The target is a three-helix bundle dimerization domain-containing protein from the Terrabacteria group: MTAESTASNHVLMPSSDEIRRLEELPDRLAQRFPAISTWTITTIVHEVHHGFDGRPVREFVPLLVERVAARQLVSAVR

The starting binder is an antibody Fv: VH: QITLKESGPTLVKPTQTLTLTCTFSGFSLSADSRFVSWIRQPPGKALEWLASISSDDRKFYNPSLKSRLTVTKDTSKNQVVLTMTNMDPVDTATYYCARTRLIAFAYWGQGTLVTVSS VL: DIQMTQSPSSLSTSVGDRVTITCRASQDISNYLAWYQQKPGKAPKLLIYDASSLHSGVASRFSGSGSGTDFTFTISSLQPEDVATYFCQQPMSSPMTFGQGTKLEIK

The site spans the target's Ile19 to Asp27 helical stretch, the Ala35 to Ser37 loop, the helix from Thr38 to His50, and Gln72, Leu73 and Ala76. HC and LC mark the binder's heavy and light chains, each numbered sequentially; residues without either label are the target's. Structures and changes in binding are all computed, with no measurement to confirm them.

## HC Ile103Ser

What does HC Ile103Ser do in CDR-H3?

Prediction: It gives a poorer predicted binder than the parent sequence, the best design so far. Isoleucine rests against Thr40 and Thr43, which serine is probably too small to cover, though the candidate cannot be placed reliably.

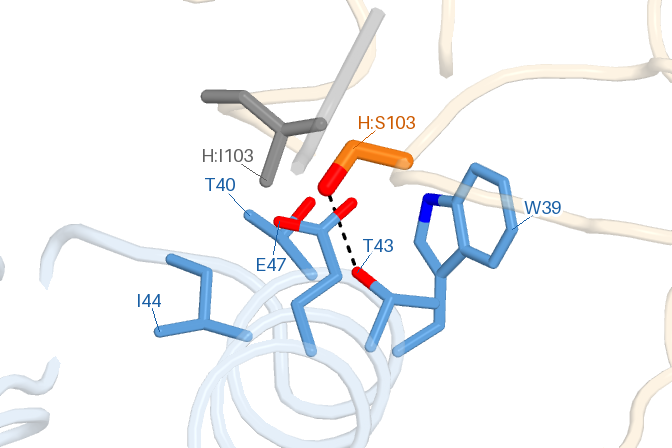
HC Ile103Ser, old side chain gray and new orange, with target residues including Thr40 and Thr43 in blue. Dashes in these pictures mark polar contacts in a single prediction; the text goes by what most predictions agree on, which may be fewer bonds.

## HC Phe35Tyr

How does HC Phe35Tyr fare in CDR-H1?

Prediction: It is far inferior by the score. Phenylalanine lies against Trp39, Thr42 and Thr43. Tyrosine's placement is uncertain, but its hydroxyl may lack room or a hydrogen-bond partner.

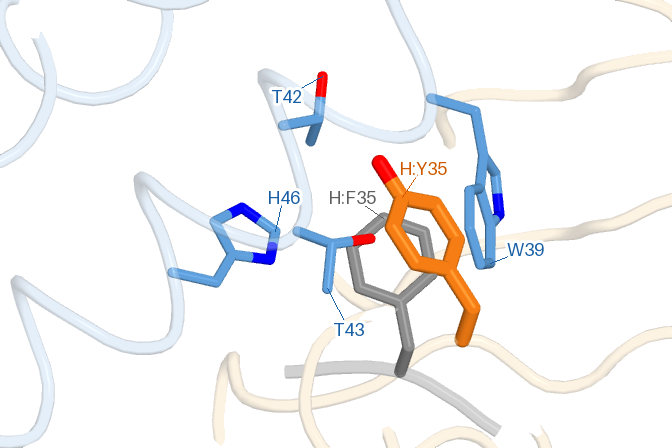
HC Phe35Tyr beside Trp39, Thr42, Thr43 and His46.

## HC Ser55Tyr, HC Ile103Leu, LC Ser93Tyr

What if HC Ser55Tyr, HC Ile103Leu and LC Ser93Tyr come together?

Prediction: The candidate is a poorer predicted binder. The HC and LC serines only graze His46 and Ser37, respectively. Tyrosines add bulk there, while leucine shifts the branching beside Thr40 and Thr43. No dependable structure emerges, and the effects cannot be separated.

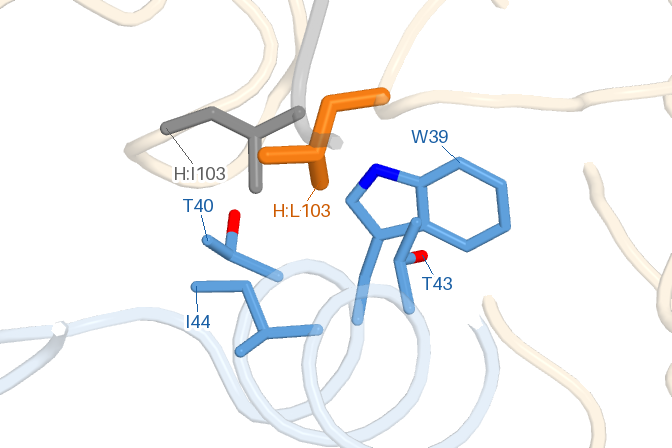
HC Ile103Leu near Thr40, Thr43 and Ile44.

## HC Phe60Ile

What follows from HC Phe60Ile in CDR-H2?

Prediction: The result is inferior by the score. The ring meets Thr38 and Trp39. Isoleucine, whose contacts are unresolved, may fail to reproduce that flat surface.

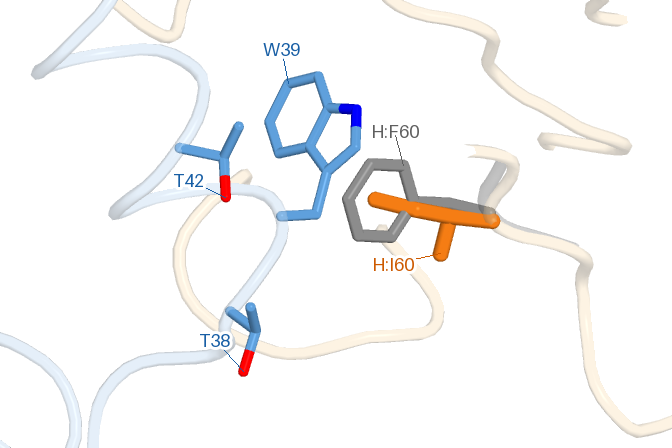
HC Phe60Ile laid onto the parent's pose, with Thr38 and Trp39.

## LC Tyr32His

How does LC Tyr32His in CDR-L1 compare?

Prediction: It makes a much poorer predicted binder. Tyrosine leans on the nonpolar Ile36 and Ala76. The smaller, more polar histidine plausibly suits them less, although its position is unclear.

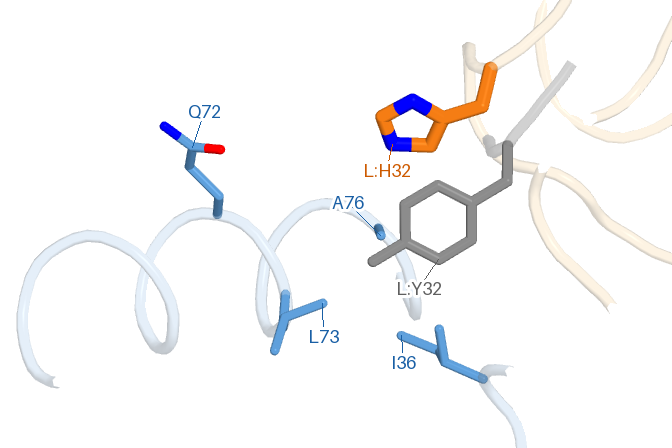
LC Tyr32His among Ile36, Gln72, Leu73 and Ala76.

## HC Ser52Tyr

What happens with HC Ser52Tyr in CDR-H2?

Prediction: By the score, it is far inferior. Serine hydrogen-bonds to Trp39. Tyrosine has no reliable placement, and its bulk probably disrupts that bond.

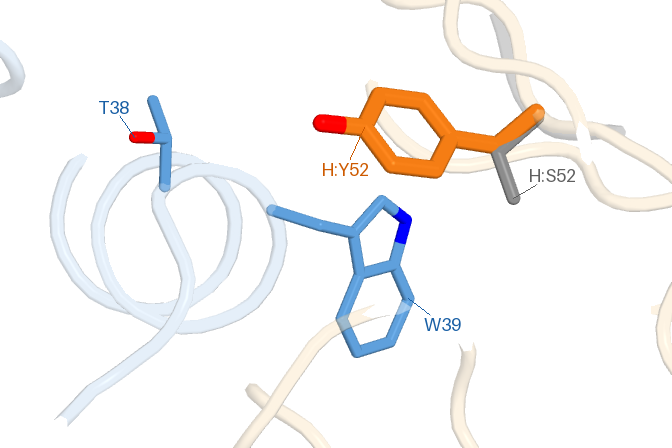
HC Ser52Tyr overlaid on the parent's pose, beside Thr38 and Trp39.

## HC Asp32Ile, Phe35Ala, Leu102Phe

What comes of combining HC Asp32Ile, HC Phe35Ala and HC Leu102Phe?

Prediction: This is a far poorer predicted binder. In the parent sequence, HC Asp32 hydrogen-bonds through its backbone to His50, and HC Leu102 touches Glu47. Removing the HC Phe35 ring may leave a gap beside Trp39, but the geometry is uncertain and no single mutation can be blamed.

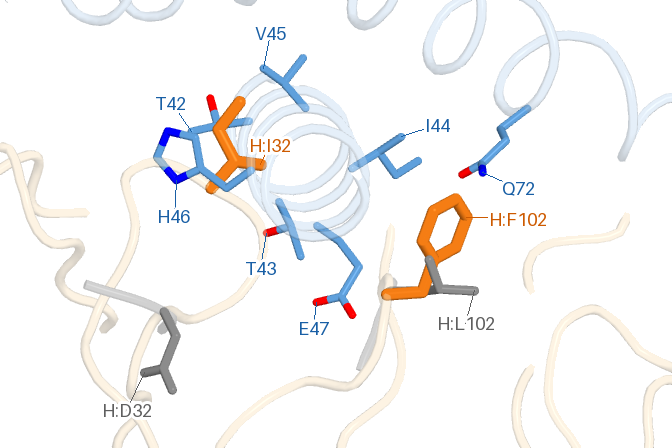
HC Leu102Phe and HC Asp32Ile on the parent's pose, with Thr43, His46 and Glu47.

## HC Ile103Trp

Where does HC Ile103Trp rank?

Prediction: It is markedly inferior by the score. Tryptophan's contacts are unknown, but it may crowd Thr40 and Thr43. Taken with serine, this suggests that a medium-sized nonpolar group fits here.

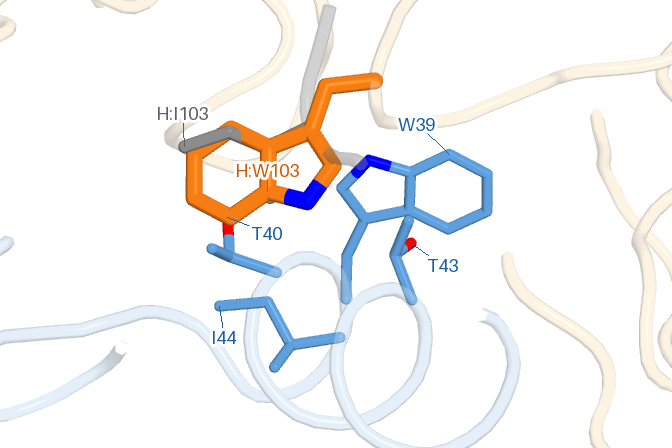
HC Ile103Trp with Trp39, Thr40, Thr43 and Ile44.

## HC Phe60Met

What is the effect of HC Phe60Met?

Prediction: A much poorer predicted binder results, with no settled pose. Methionine is nonpolar but flexible, so hydrophobicity alone seems unable to replace the ring against Thr38 and Trp39.

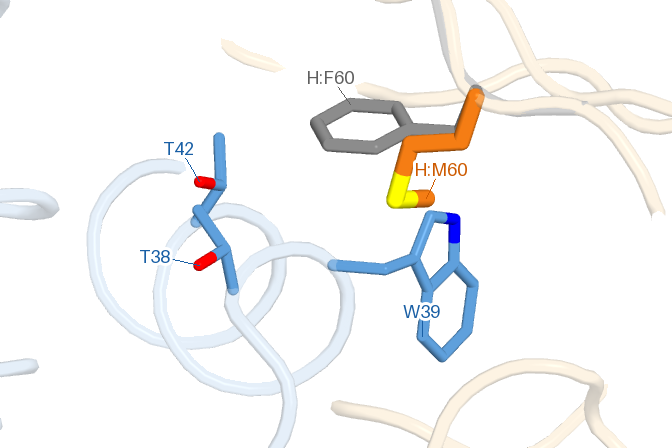
HC Phe60Met superposed on the parent's pose, near Thr38, Trp39 and Thr42.

## HC Arg34Val

How does HC Arg34Val fare in CDR-H1?

Prediction: It is a better predicted binder and becomes the parent sequence. Arginine lies against His46 and His50, whereas valine only brushes His46. Elsewhere, LC Pro91 gains contact with Trp39 and HC Leu102 stops packing against Glu47. Removing a long, charged side chain may let the binder settle differently.

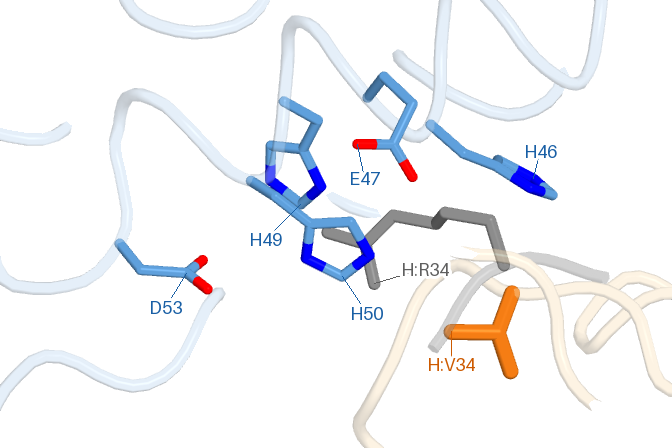
HC Arg34Val near His46, Glu47 and His50.

## HC Val34Ser

What does HC Val34Ser do?

Prediction: The score is about level, and valine stays. Both residues merely skim His46, suggesting that the previous gain comes mainly from removing arginine.

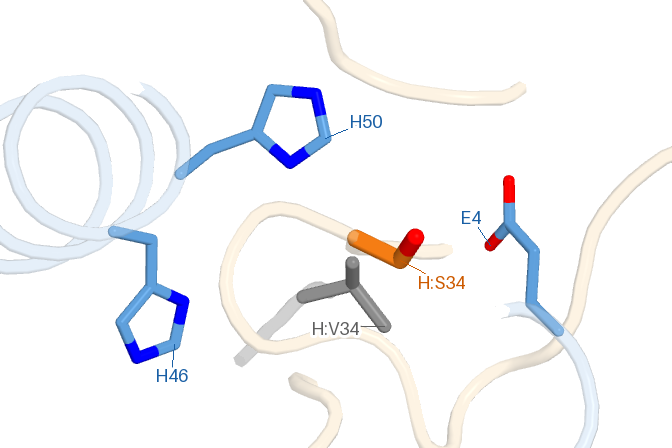
HC Val34Ser with His46 and His50.

## HC Phe60Gly

What happens with HC Phe60Gly?

Prediction: The candidate is far inferior by the score. Its pose is uncertain, but glycine offers Thr38 and Trp39 no side chain. As with isoleucine and methionine, the missing ring is the likely cause.

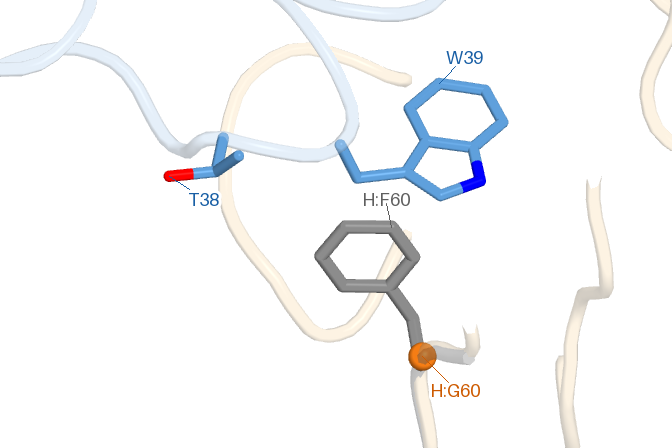
HC Phe60Gly laid onto the parent's pose, beside Thr38 and Trp39.

## HC Asp32Phe

How does HC Asp32Phe in CDR-H1 compare?

Prediction: It is superior by the score and is carried forward. Aspartate has no consistent contact in this parent, while phenylalanine reaches Ile19, Leu22, Glu23 and His49, probably burying nonpolar surface between two helices. HC Ser33 also gains packing against His50, and HC Phe35 against Thr43.

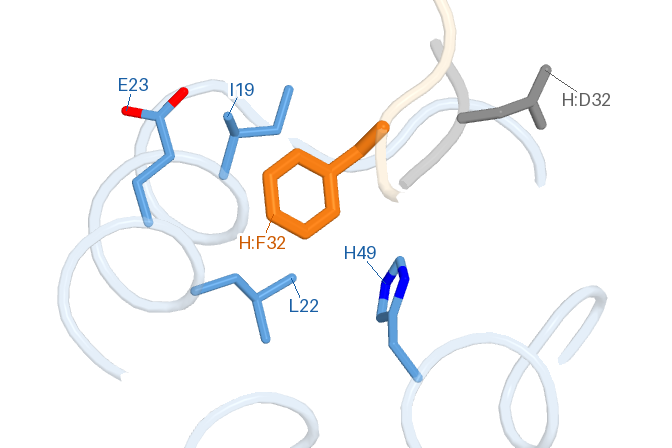
HC Asp32Phe among Ile19, Leu22, Glu23 and His49.

## HC Ser33His, Arg58Phe, Arg101Asn

What do HC Ser33His, HC Arg58Phe and HC Arg101Asn do together?

Prediction: They give a much poorer predicted binder. HC Ser33 hydrogen-bonds to His49 and, through its backbone, His50. HC Arg58 forms a salt bridge with Asp27, as HC Arg101 does with Glu47. Losing both charges could be costly, but the new contacts and each mutation's share are unknown.

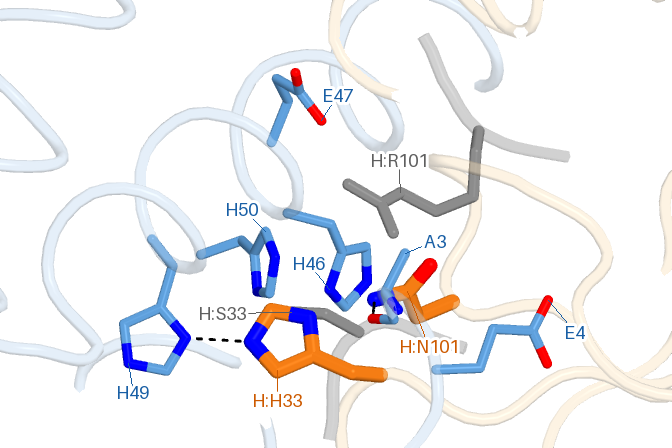
HC Ser33His and HC Arg101Asn near His46, Glu47, His49 and His50.

## HC Ser33Leu, Arg58Glu, Phe105Val

What about HC Ser33Leu, HC Arg58Glu and HC Phe105Val?

Prediction: By the score, the trio is far inferior. Leucine lacks the hydroxyl that bonds to His49, glutamate may repel Glu23 and Asp27, and valine replaces a ring that lightly touches Trp39. No trustworthy pose emerges, and any of these could contribute.

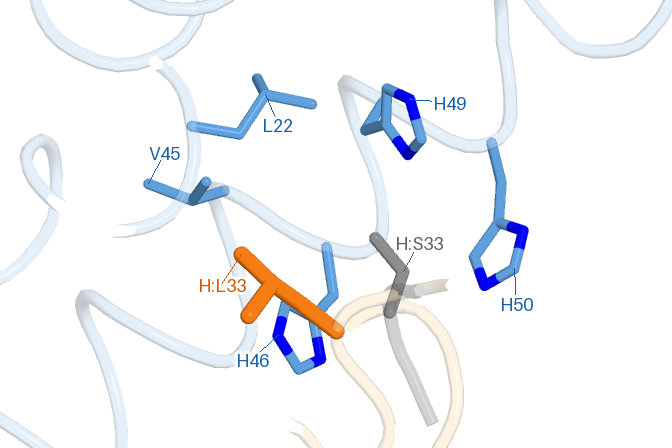
HC Ser33Leu overlaid on the parent's pose, with His46, His49 and His50.

## HC Ser33Gly, HC Thr100Val, LC Pro91Leu

What follows from HC Ser33Gly, HC Thr100Val and LC Pro91Leu?

Prediction: The candidate is a far better predicted binder, and all three are kept. Glycine gives up serine's hydrogen bonds, only grazing His46 and His50. Valine in CDR-H3 retains Trp39 and adds Thr43, while leucine in CDR-L3 preserves proline's Trp39 contact and backbone hydrogen bond to Thr40. LC Tyr32 gains Thr40 and Ile44, and LC Met92 gains Ile36. Closer nonpolar packing may explain the result, but the credit belongs to the set.

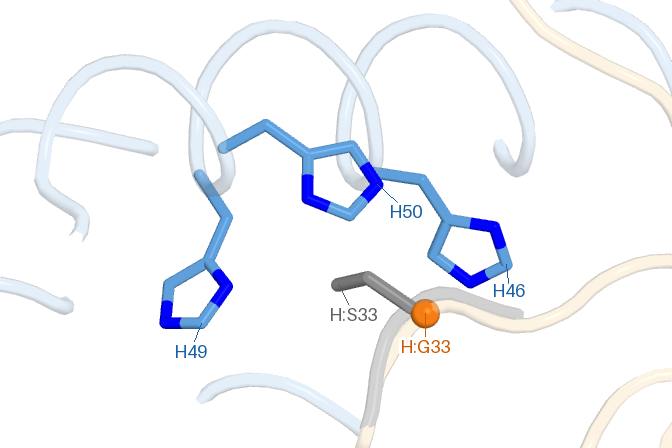
HC Ser33Gly beside His46, His49 and His50.

## HC Phe35Leu

Where does HC Phe35Leu rank?

Prediction: It is a comparable predicted binder, so phenylalanine stays. Leucine keeps Trp39 but drops Thr42, Thr43 and His46, and LC Tyr32 loses Thr40. The contacts do not explain why this costs so little.

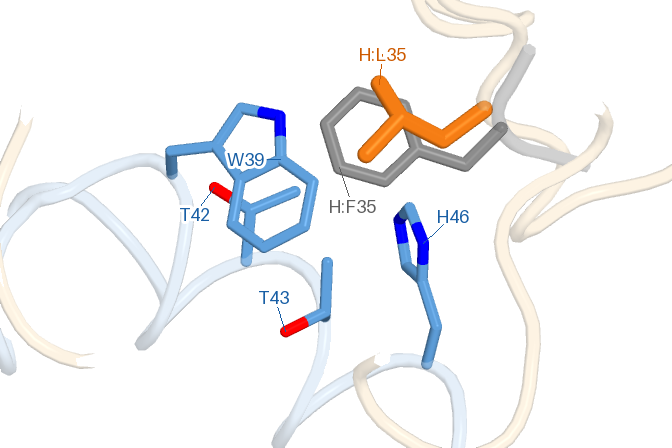
HC Phe35Leu with Trp39, Thr42, Thr43 and His46.

## What the target wants

The best design, a far better predicted binder than the start, carries HC Asp32Phe, HC Ser33Gly, HC Arg34Val, HC Thr100Val and LC Pro91Leu: VH: QITLKESGPTLVKPTQTLTLTCTFSGFSLSAFGVFVSWIRQPPGKALEWLASISSDDRKFYNPSLKSRLTVTKDTSKNQVVLTMTNMDPVDTATYYCARVRLIAFAYWGQGTLVTVSS VL: DIQMTQSPSSLSTSVGDRVTITCRASQDISNYLAWYQQKPGKAPKLLIYDASSLHSGVASRFSGSGSGTDFTFTISSLQPEDVATYFCQQLMSSPMTFGQGTKLEIK

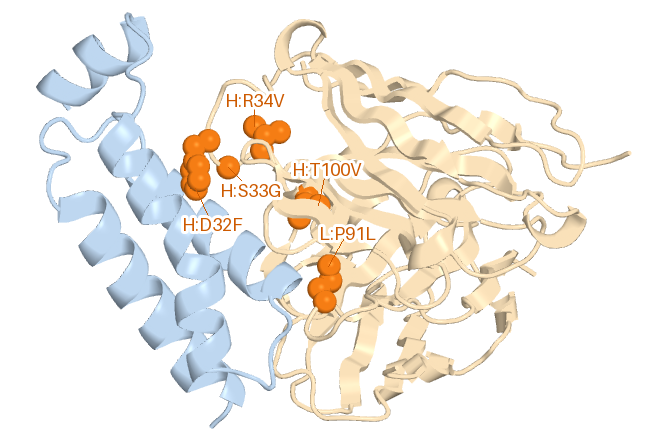
The final complex, target pale blue and binder pale orange, with side chains that differ from the start as orange spheres.

The predictions favor a largely nonpolar enclosure for Trp39, with phenylalanine at HC 60, phenylalanine or leucine at HC 35, and a small hydrogen-bonding serine at HC 52. Around it, they favor HC Ile103 against Thr43 and Ile44, LC Tyr32 against Ala76, and HC Phe32 reaching Ile19 and Leu22. HC Gly33, HC Val100 and LC Leu91 are favored as a group. HC Arg58 and HC Arg101 complement Asp27 and Glu47, though neither is tested alone.

They disfavor arginine at HC 34, where valine or serine serves, tyrosine at HC 35 or HC 52, histidine at LC 32, loss of the HC 60 ring, and a much smaller or larger residue at HC 103.